Tuning a helical minibinder against a cupredoxin domain

A phenylalanine on a loop of the target stood out at this binding site, with side chains from both helices of a 63-residue minibinder gathered around it. The target was a cupredoxin domain-containing protein from the Telluria group. Every structure and binding verdict here came from computation, not experiment.

Target sequence: MQASKRRFLIGVPLAASALLLGAAQGKPQKERVIKVEARKFRFAPNVIEVRQGEAVVLELRALDFAHGFNIPELQTRIDLVPGKTVKLRLQPAQAGRFGFLCDNFCGAGHEEMAGTLVVTA

Starting binder: DPDVETLLQQLAYWQMNVREARATRGMGRLGRYYADEARRSRRDLILSTEFVGRMARKRAAAA

A model of the two together, with the target as the first chain:
């Protein structure tokens, strides 16, 4: 082993092994899945409860028309394409109550399409 | 047909945003808002119309 290869093999194989261990140290995803349906003019459920620091995946489905899912206080949103399931990962750092809403016009009554994300400590 | 009524409302909303975008061109945040809303509402109308059409064809094929 040449000196440059030896330093490479010692440092880089250990670093590569650490990277592989780091990737393998990624635990199996046990993030709770919460299914959310969107149709005019409601989300079901319209109250989503999670724990502070808990990683969850929202599986959102638009059942009729294009919709949006927006949590302004968390600066997060996703477009809901009708007939498709879209996924939104959340890991709220702060306990509290955060409103969510449809931010796409979906018809008369659109402004009532909202809910609450409740983050418990 | 409630689906057609909703699509007509979405069409009217898109048309309104186009008019407002033209009227507010070059007016900073207000102009950008209506330009963005026109793009979003157009996309939503297209997706919703296509989906309603797919469901209508699926029902006709199942009959």
């Amino acid at each position: 082993m040449q000196a440059s290869k030896r330093r490479f093999l010692i440092g880089v194989p250990l670093a590569a092994s650490a990277l592989l261990l780091g990737a393998a140290q990624g635990k199996p995803q046990k993030e709770r899945v919460i299914k959310v349906e969107a149709r005019k003019f409601r989300f079901a459920p319209n109250v989503i409860e999670v724990r502070q620091g808990e990683a969850v995946v929202l599986e959102l489905r638009a059942l009729d028309f294009a919709h949006g899912f927006n949590i302004p206080e968390l600066q997060t949103r996703i477009d809901l394409v009708p007939g498709k399931t879209v996924k939104l990962r959340l890991q709220p750092a702060q306990a509290g109550r955060f409103g969510f809403l449809c931010d796409n016009f979906c018809g008369a009554g659109h402004e009532e399409m909202a809910g609450t994300l409740v983050v418990t400590a | 047909d409630p689906d057609v009524e909703t699509l007509l409302q979405q069409l009217a909303y898109w048309q309104m945003n186009v008019r407002e975008a033209r009227a507010t061109r070059g007016m900073g945040r207000l102009g950008r808002y209506y330009a963005d809303e026109a793009r979003r509402s157009r996309r939503d109308l297209i997706l919703s119309t296509e989906f309603v059409g797919r469901m209508a064809r699926k029902r006709a094929a199942a009959a």

That phenylalanine was the target's F65. Around it sat the binder's D3, T6 and L7 from helix 1, and S48 and V52 from helix 2. The binder also reached the target's loop from D103 to A108, the strand carrying R77 and D79, and the loop from V81 to G83. Each trial made one swap in the template, meaning the best design so far.

1. Q9Y put an aromatic ring in place of a helix 1 glutamine that hydrogen-bonded to the backbone of the target's A108. The variant was predicted to bind far worse and was dropped. It could not be placed reliably on the target, so its contacts were unknown. A rigid, bulky ring may have been unable to approach the backbone as the flexible glutamine did.

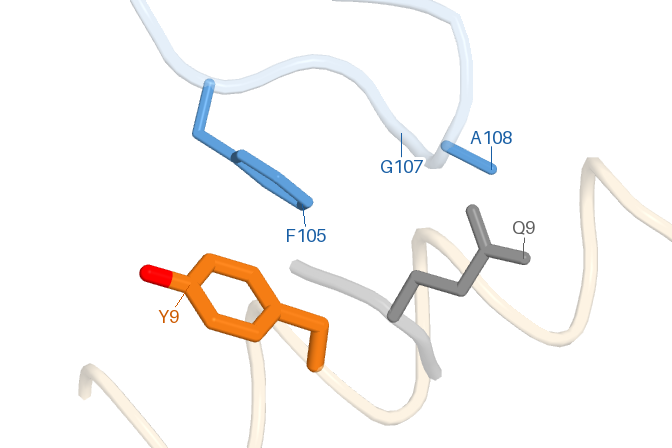
Q9Y beside the target's F105, G107 and A108, with the old side chain in gray, the new one in orange and target residues in blue. In every panel, a dashed line is a polar contact in that particular model; some don't hold up in repeat predictions, and the text doesn't count them.

2. Y13I, a turn further along helix 1, replaced a tyrosine that rested against the target's F105. The modelled interaction got much weaker, and the template kept its tyrosine. No dependable binding arrangement emerged. Isoleucine is hydrophobic, but it is short and branched, and it probably could not reproduce the broad contact between aromatic rings.

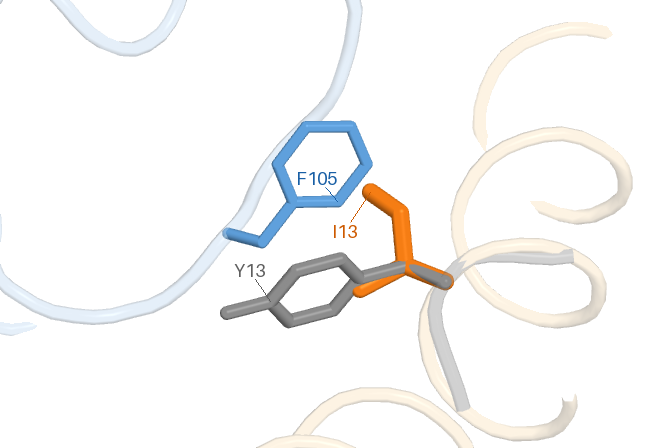
Y13I laid onto the earlier design's pose, with the target's F105.

3. F51Y added a hydroxyl to the helix 2 ring that lay against the target's D64, P82 and G83. Predicted binding was far worse, so F51 stayed. With no trustworthy complex to inspect, the cause was uncertain. The hydroxyl may have lacked room, or been shielded from water without finding a hydrogen-bond partner.

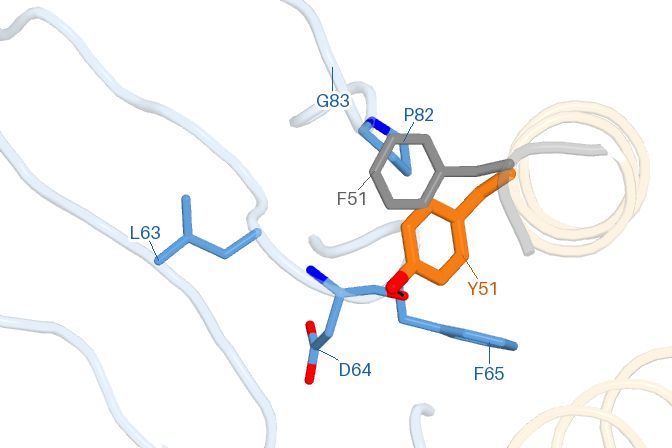
F51Y among the target's L63, D64, F65, P82 and G83.

4. Q9E exchanged the amide that bonded to the backbone of the target's A108 for a carboxylate of nearly the same shape. This design was predicted to bind better and became the template. E9 made the same backbone hydrogen bond. A charged oxygen can be a stronger acceptor than a neutral one, so the swap plausibly improved an existing bond while preserving the side chain's reach.

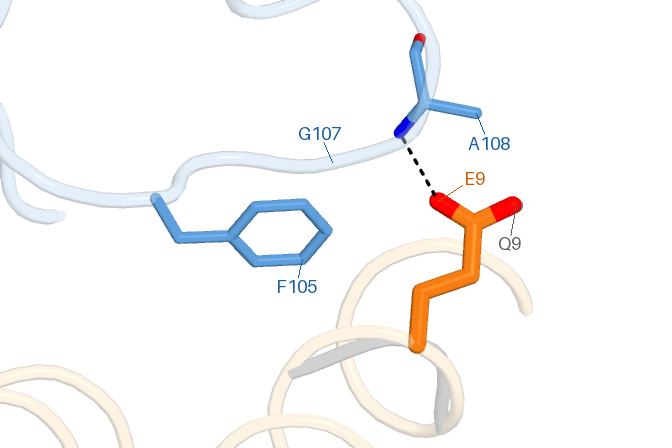
Q9E next to the target's F105, G107 and A108.

5. F51A cut the ring touching the target's D64, P82 and G83 back to a methyl group. The modelled interaction weakened sharply, and the swap was discarded. The binder no longer had a convincing position on the target. Proline and glycine offer surfaces that a flat ring can cover closely, and alanine was probably too small to span them.

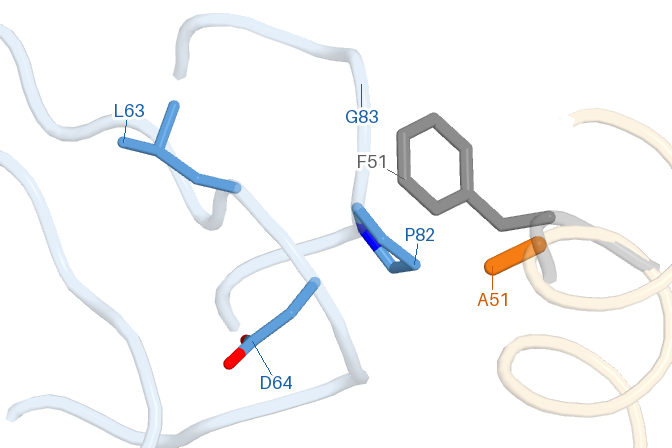
F51A laid onto the earlier design's pose, with the target's L63, D64, P82 and G83.

6. E9D kept the negative charge but shortened the side chain that bonded to the backbone of the target's A108. The variant was predicted to bind much worse, leaving E9 in place. D9 still made that bond and also touched the target's F105, while the backbone of the binder's P2 gained a hydrogen bond to the target's K40. These contacts did not explain the loss, though a shorter reach might have pulled helix 1 into a less favorable position.

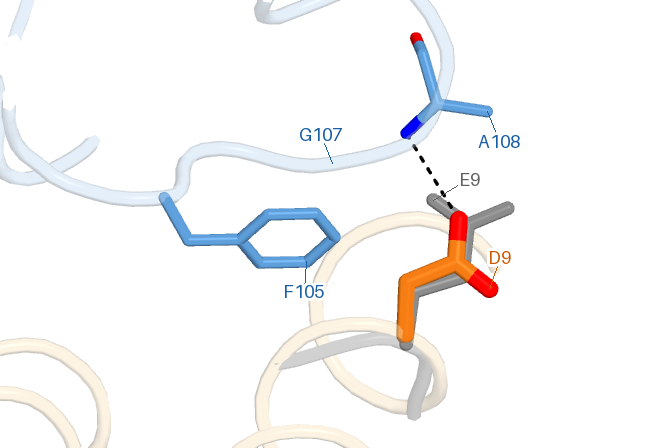
E9D with the target's F105, G107 and A108.

7. Q10M replaced a helix 1 glutamine that hydrogen-bonded to the backbone of the target's C106. The modelled interaction got stronger, and M10 joined E9 in the template. Methionine gave up the hydrogen bond and only grazed the target's F65 and F105. Elsewhere, the binder's E9 came against the target's G107, and its F51 against the target's L63. A nonpolar side chain near those phenylalanines may have let the whole interface settle more closely.

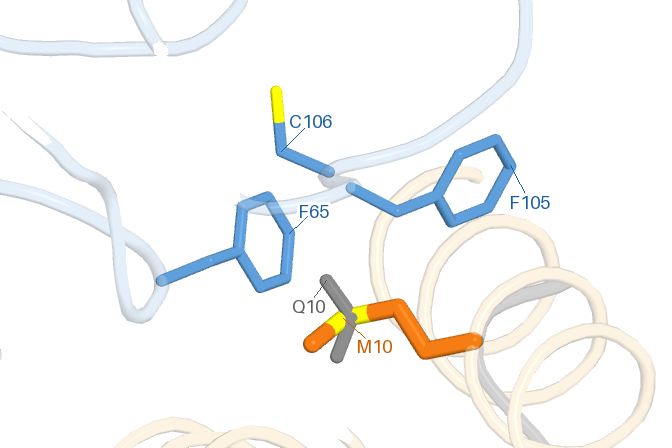
Q10M near the target's F65, F105 and C106.

8. R54E reversed the charge of a helix 2 residue that just brushed the target's P82. Predicted binding was about the same, and the template kept R54. The glutamate made no lasting contact with the target. This position probably lay too far toward the rim for either charge to matter much.

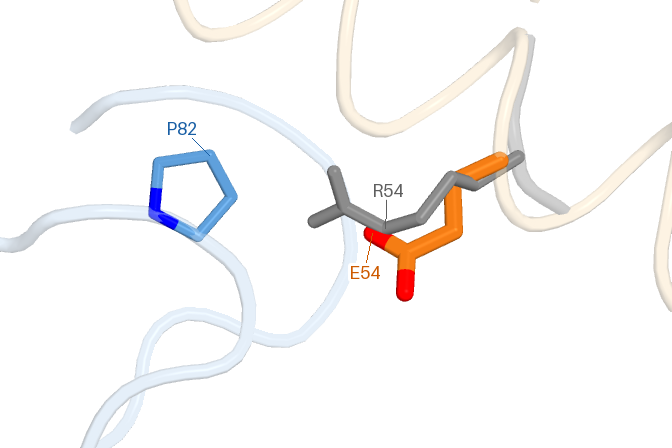
R54E and the target's P82.

9. L7R introduced a long, charged side chain where a helix 1 leucine leaned on the target's F65. The result was a far weaker modelled interaction, so the leucine was retained. The prediction did not settle on a reliable complex. Arginine likely disrupted the hydrophobic cluster around F65, where pulling a charge out of water would be costly.

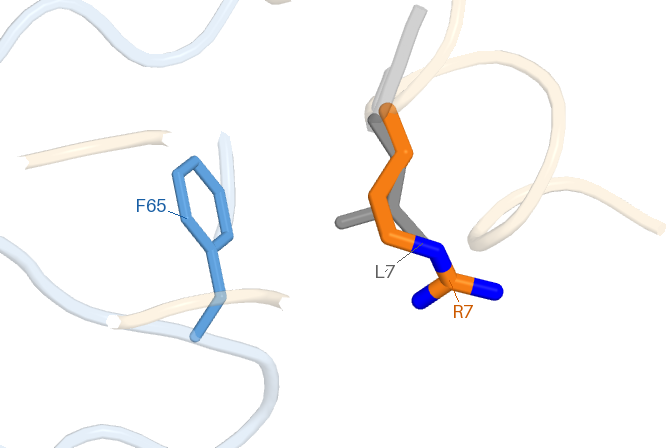
L7R beside the target's F65.

10. D44V changed a helix 2 aspartate that sat against the target's A66 and N104 and hydrogen-bonded to the latter. The design was predicted to bind better, and V44 was carried forward. Valine touched the same residues without the hydrogen bond, and the binder's M10 now rested firmly on the target's F65 and C106. The aspartate's bond may not have repaid the cost of partly burying its charge, whereas valine could fill a similar space without that penalty.

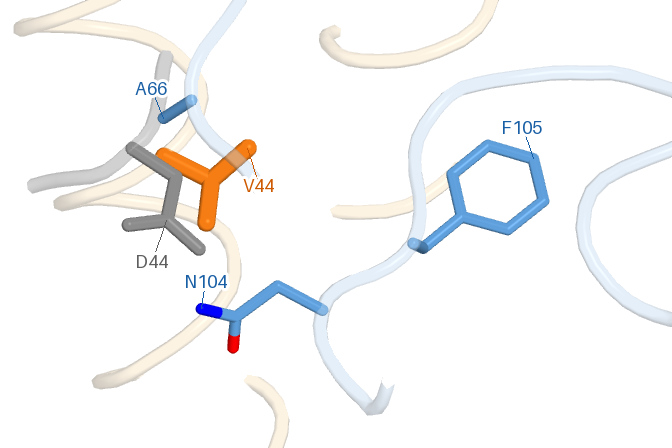
D44V with the target's A66, N104 and F105.

11. R40K altered a well-connected arginine on helix 2. It formed a salt bridge with the target's D103 and hydrogen bonds to the D103 backbone and N104, while lying near the like charge of the target's R77. The modelled interaction hardly changed, and R40 stayed. The binder's new lysine kept only the bond to the D103 backbone. Losing the other attractions may have been offset by less repulsion from R77.

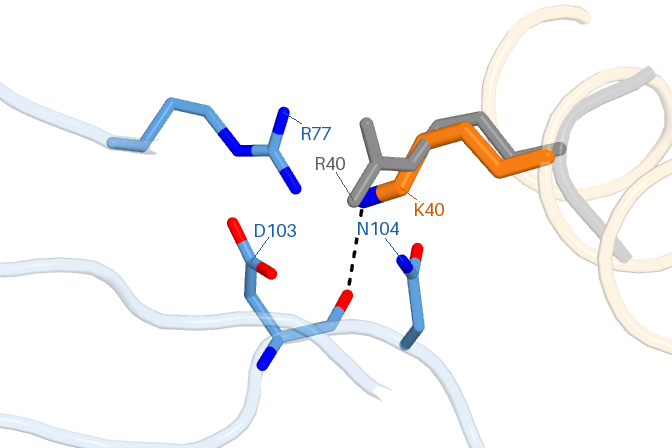
The binder's R40K swap near the target's R77, D103 and N104.

12. M10I put a branched side chain in place of the methionine lying against the target's F65 and C106. The variant was predicted to bind about as well, so the template was unchanged. Isoleucine kept the C106 contact and touched the target's F105 instead of F65. With a phenylalanine available either way, nonpolar character seemed to count for more here than exact shape.

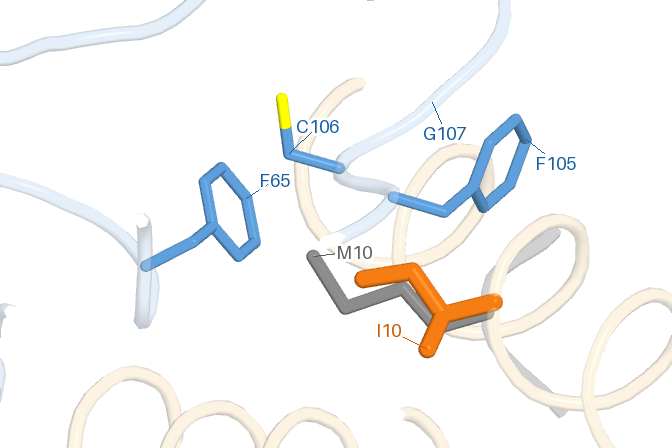
M10I among the target's F65, F105, C106 and G107.

13. E9W placed the largest aromatic side chain where glutamate touched the target's G107 and bonded to the A108 backbone. Predicted binding got far worse, and the swap was rejected. Tryptophan lay against the target's F105 and G107, but the hydrogen bond was gone. Ring contact apparently could not replace it. Since aspartate had kept the bond and also fared badly, the position seemed to need both a polar tip and a suitable length.

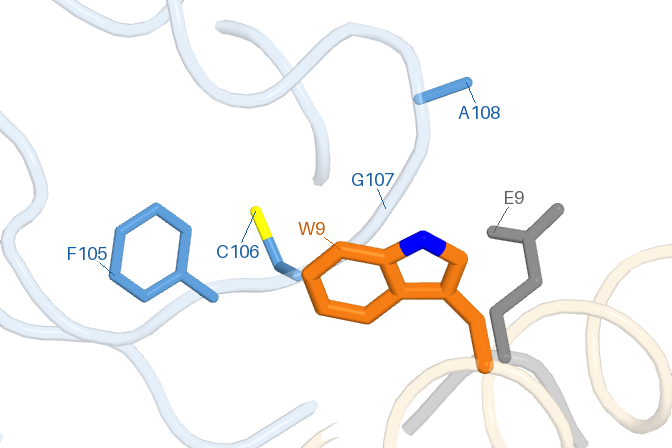
E9W alongside the target's F105, C106, G107 and A108.

14. R40N substituted a short, neutral amide for the arginine that engaged the target's D103 and N104 close to R77. The modelled interaction held roughly steady, and the template again kept R40. Asparagine retained just a hydrogen bond to N104. As with lysine, both the salt bridge and the close approach to R77 disappeared, suggesting that arginine brought little net benefit to this patch of mixed charge.

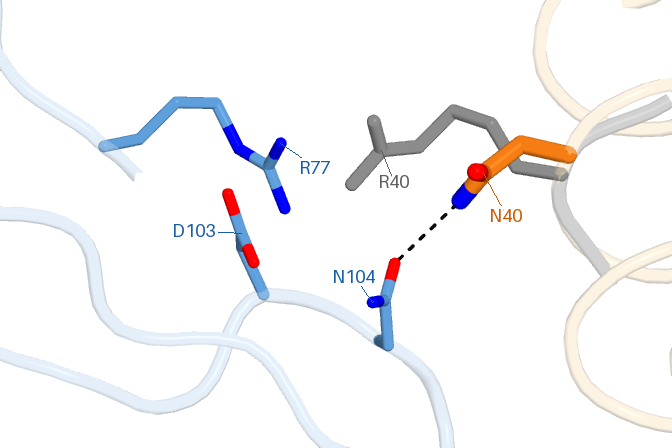
R40N with the target's R77, D103 and N104.

15. F51A was tried again, now on a template that included M10 and V44, removing the ring from the target's D64, P82 and G83. The variant was predicted to bind worse and was set aside. Alanine touched only P82, and the binder's L7 lost its contact with the target's F65, hinting that the ring helped seat both helices. The drop was smaller than in trial 5, perhaps because the newer hydrophobic contacts helped hold the binder in place.

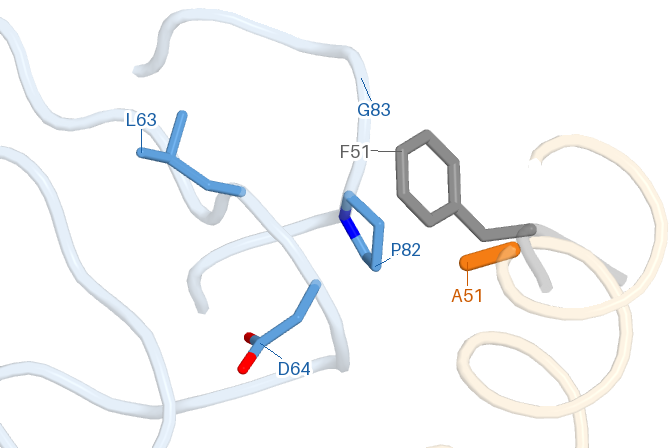
F51A beside the target's L63, D64, P82 and G83.

16. D3E lengthened an acidic side chain that touched the target's F65 from the start of helix 1. There was no appreciable change in predicted binding, and D3 remained. Glutamate met F65 as well. Near the end of the helix, there was probably room to accommodate either length.

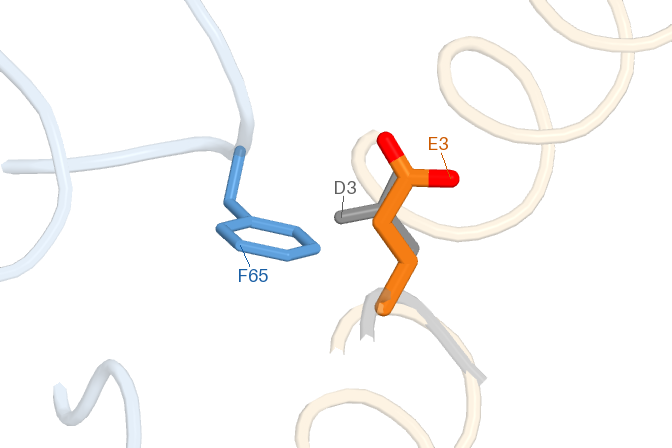
D3E next to the target's F65.

17. Y13F removed the hydroxyl from the tyrosine resting on the target's F105. The modelled interaction was about as strong as before, so the template kept Y13. Phenylalanine preserved the F105 contact. Set beside the large loss with isoleucine, this suggested that the ring did the work and the hydroxyl added little.

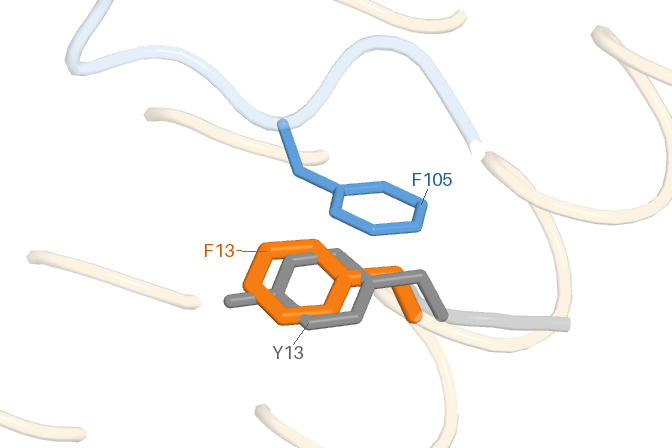
Y13F and the target's F105.

18. S48Q enlarged a helix 2 serine that nestled against the target's F65 and hydrogen-bonded to the A66 backbone. The design was predicted to bind far worse, and S48 was kept. No credible bound arrangement was found. Serine can reach a backbone only at close range, so the longer glutamine probably crowded a spot where helix 2 ran tight against the loop.

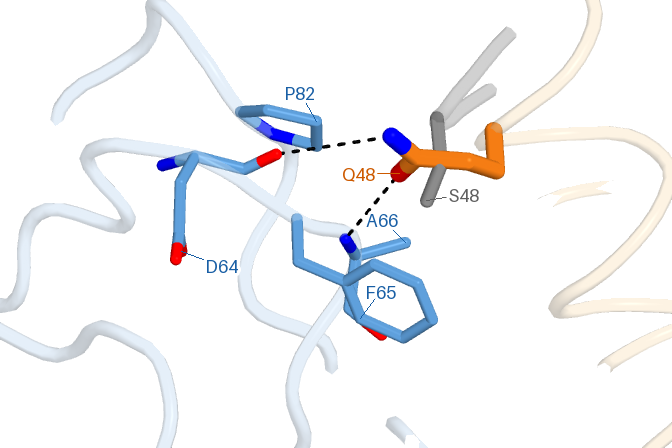
S48Q among the target's D64, F65, A66 and P82.

The best design overall was the template that emerged from trial 10, carrying Q9E+Q10M+D44V. It was predicted to bind far better than the starting binder, and its interface was modelled with confidence.

Final binder: DPDVETLLEMLAYWQMNVREARATRGMGRLGRYYADEARRSRRVLILSTEFVGRMARKRAAAA

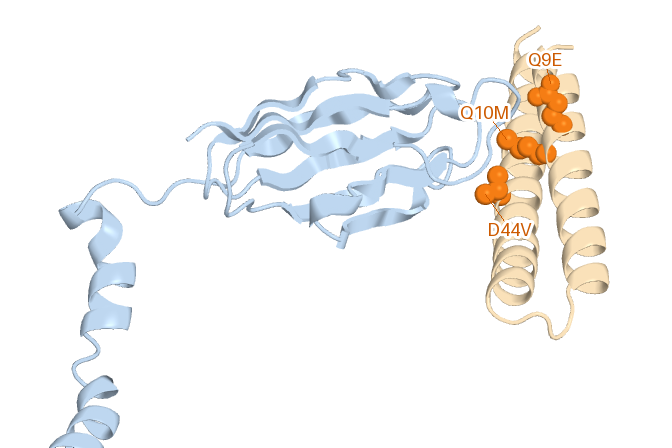
The whole final complex, with the target in pale blue, the binder in pale orange and the side chains changed by Q9E+Q10M+D44V as orange spheres.

The predictions favored a close, largely nonpolar fit around the target's F65 and A66. On the binder, that meant leucine at position 7, methionine or isoleucine at 10, valine rather than aspartate at 44, and a small serine at 48 to reach the A66 backbone. The binder's T6, L47 and V52 also lined this region, and its R43 formed a salt bridge with the target's D79, but none of these was tested.

Beyond that core, the predictions favored tyrosine or phenylalanine at binder position 13 against the target's F105, and phenylalanine at 51 across the target's D64, P82 and G83. Position 9 did best with glutamate reaching to the backbone of the target's A108. Binder positions 3, 40 and 54 tolerated the swaps tried, even when a salt bridge was lost.

The changes to avoid, judging by modelled binding, were arginine at 7, a shorter or aromatic side chain at 9, loss of the ring at 13 or 51, an added hydroxyl at 51, and a longer side chain such as glutamine at 48. Hydrogen bonds had to be judged by their setting: the predictions favored keeping those at 9 and 48, and trading those at 10 and 44 for nonpolar contact.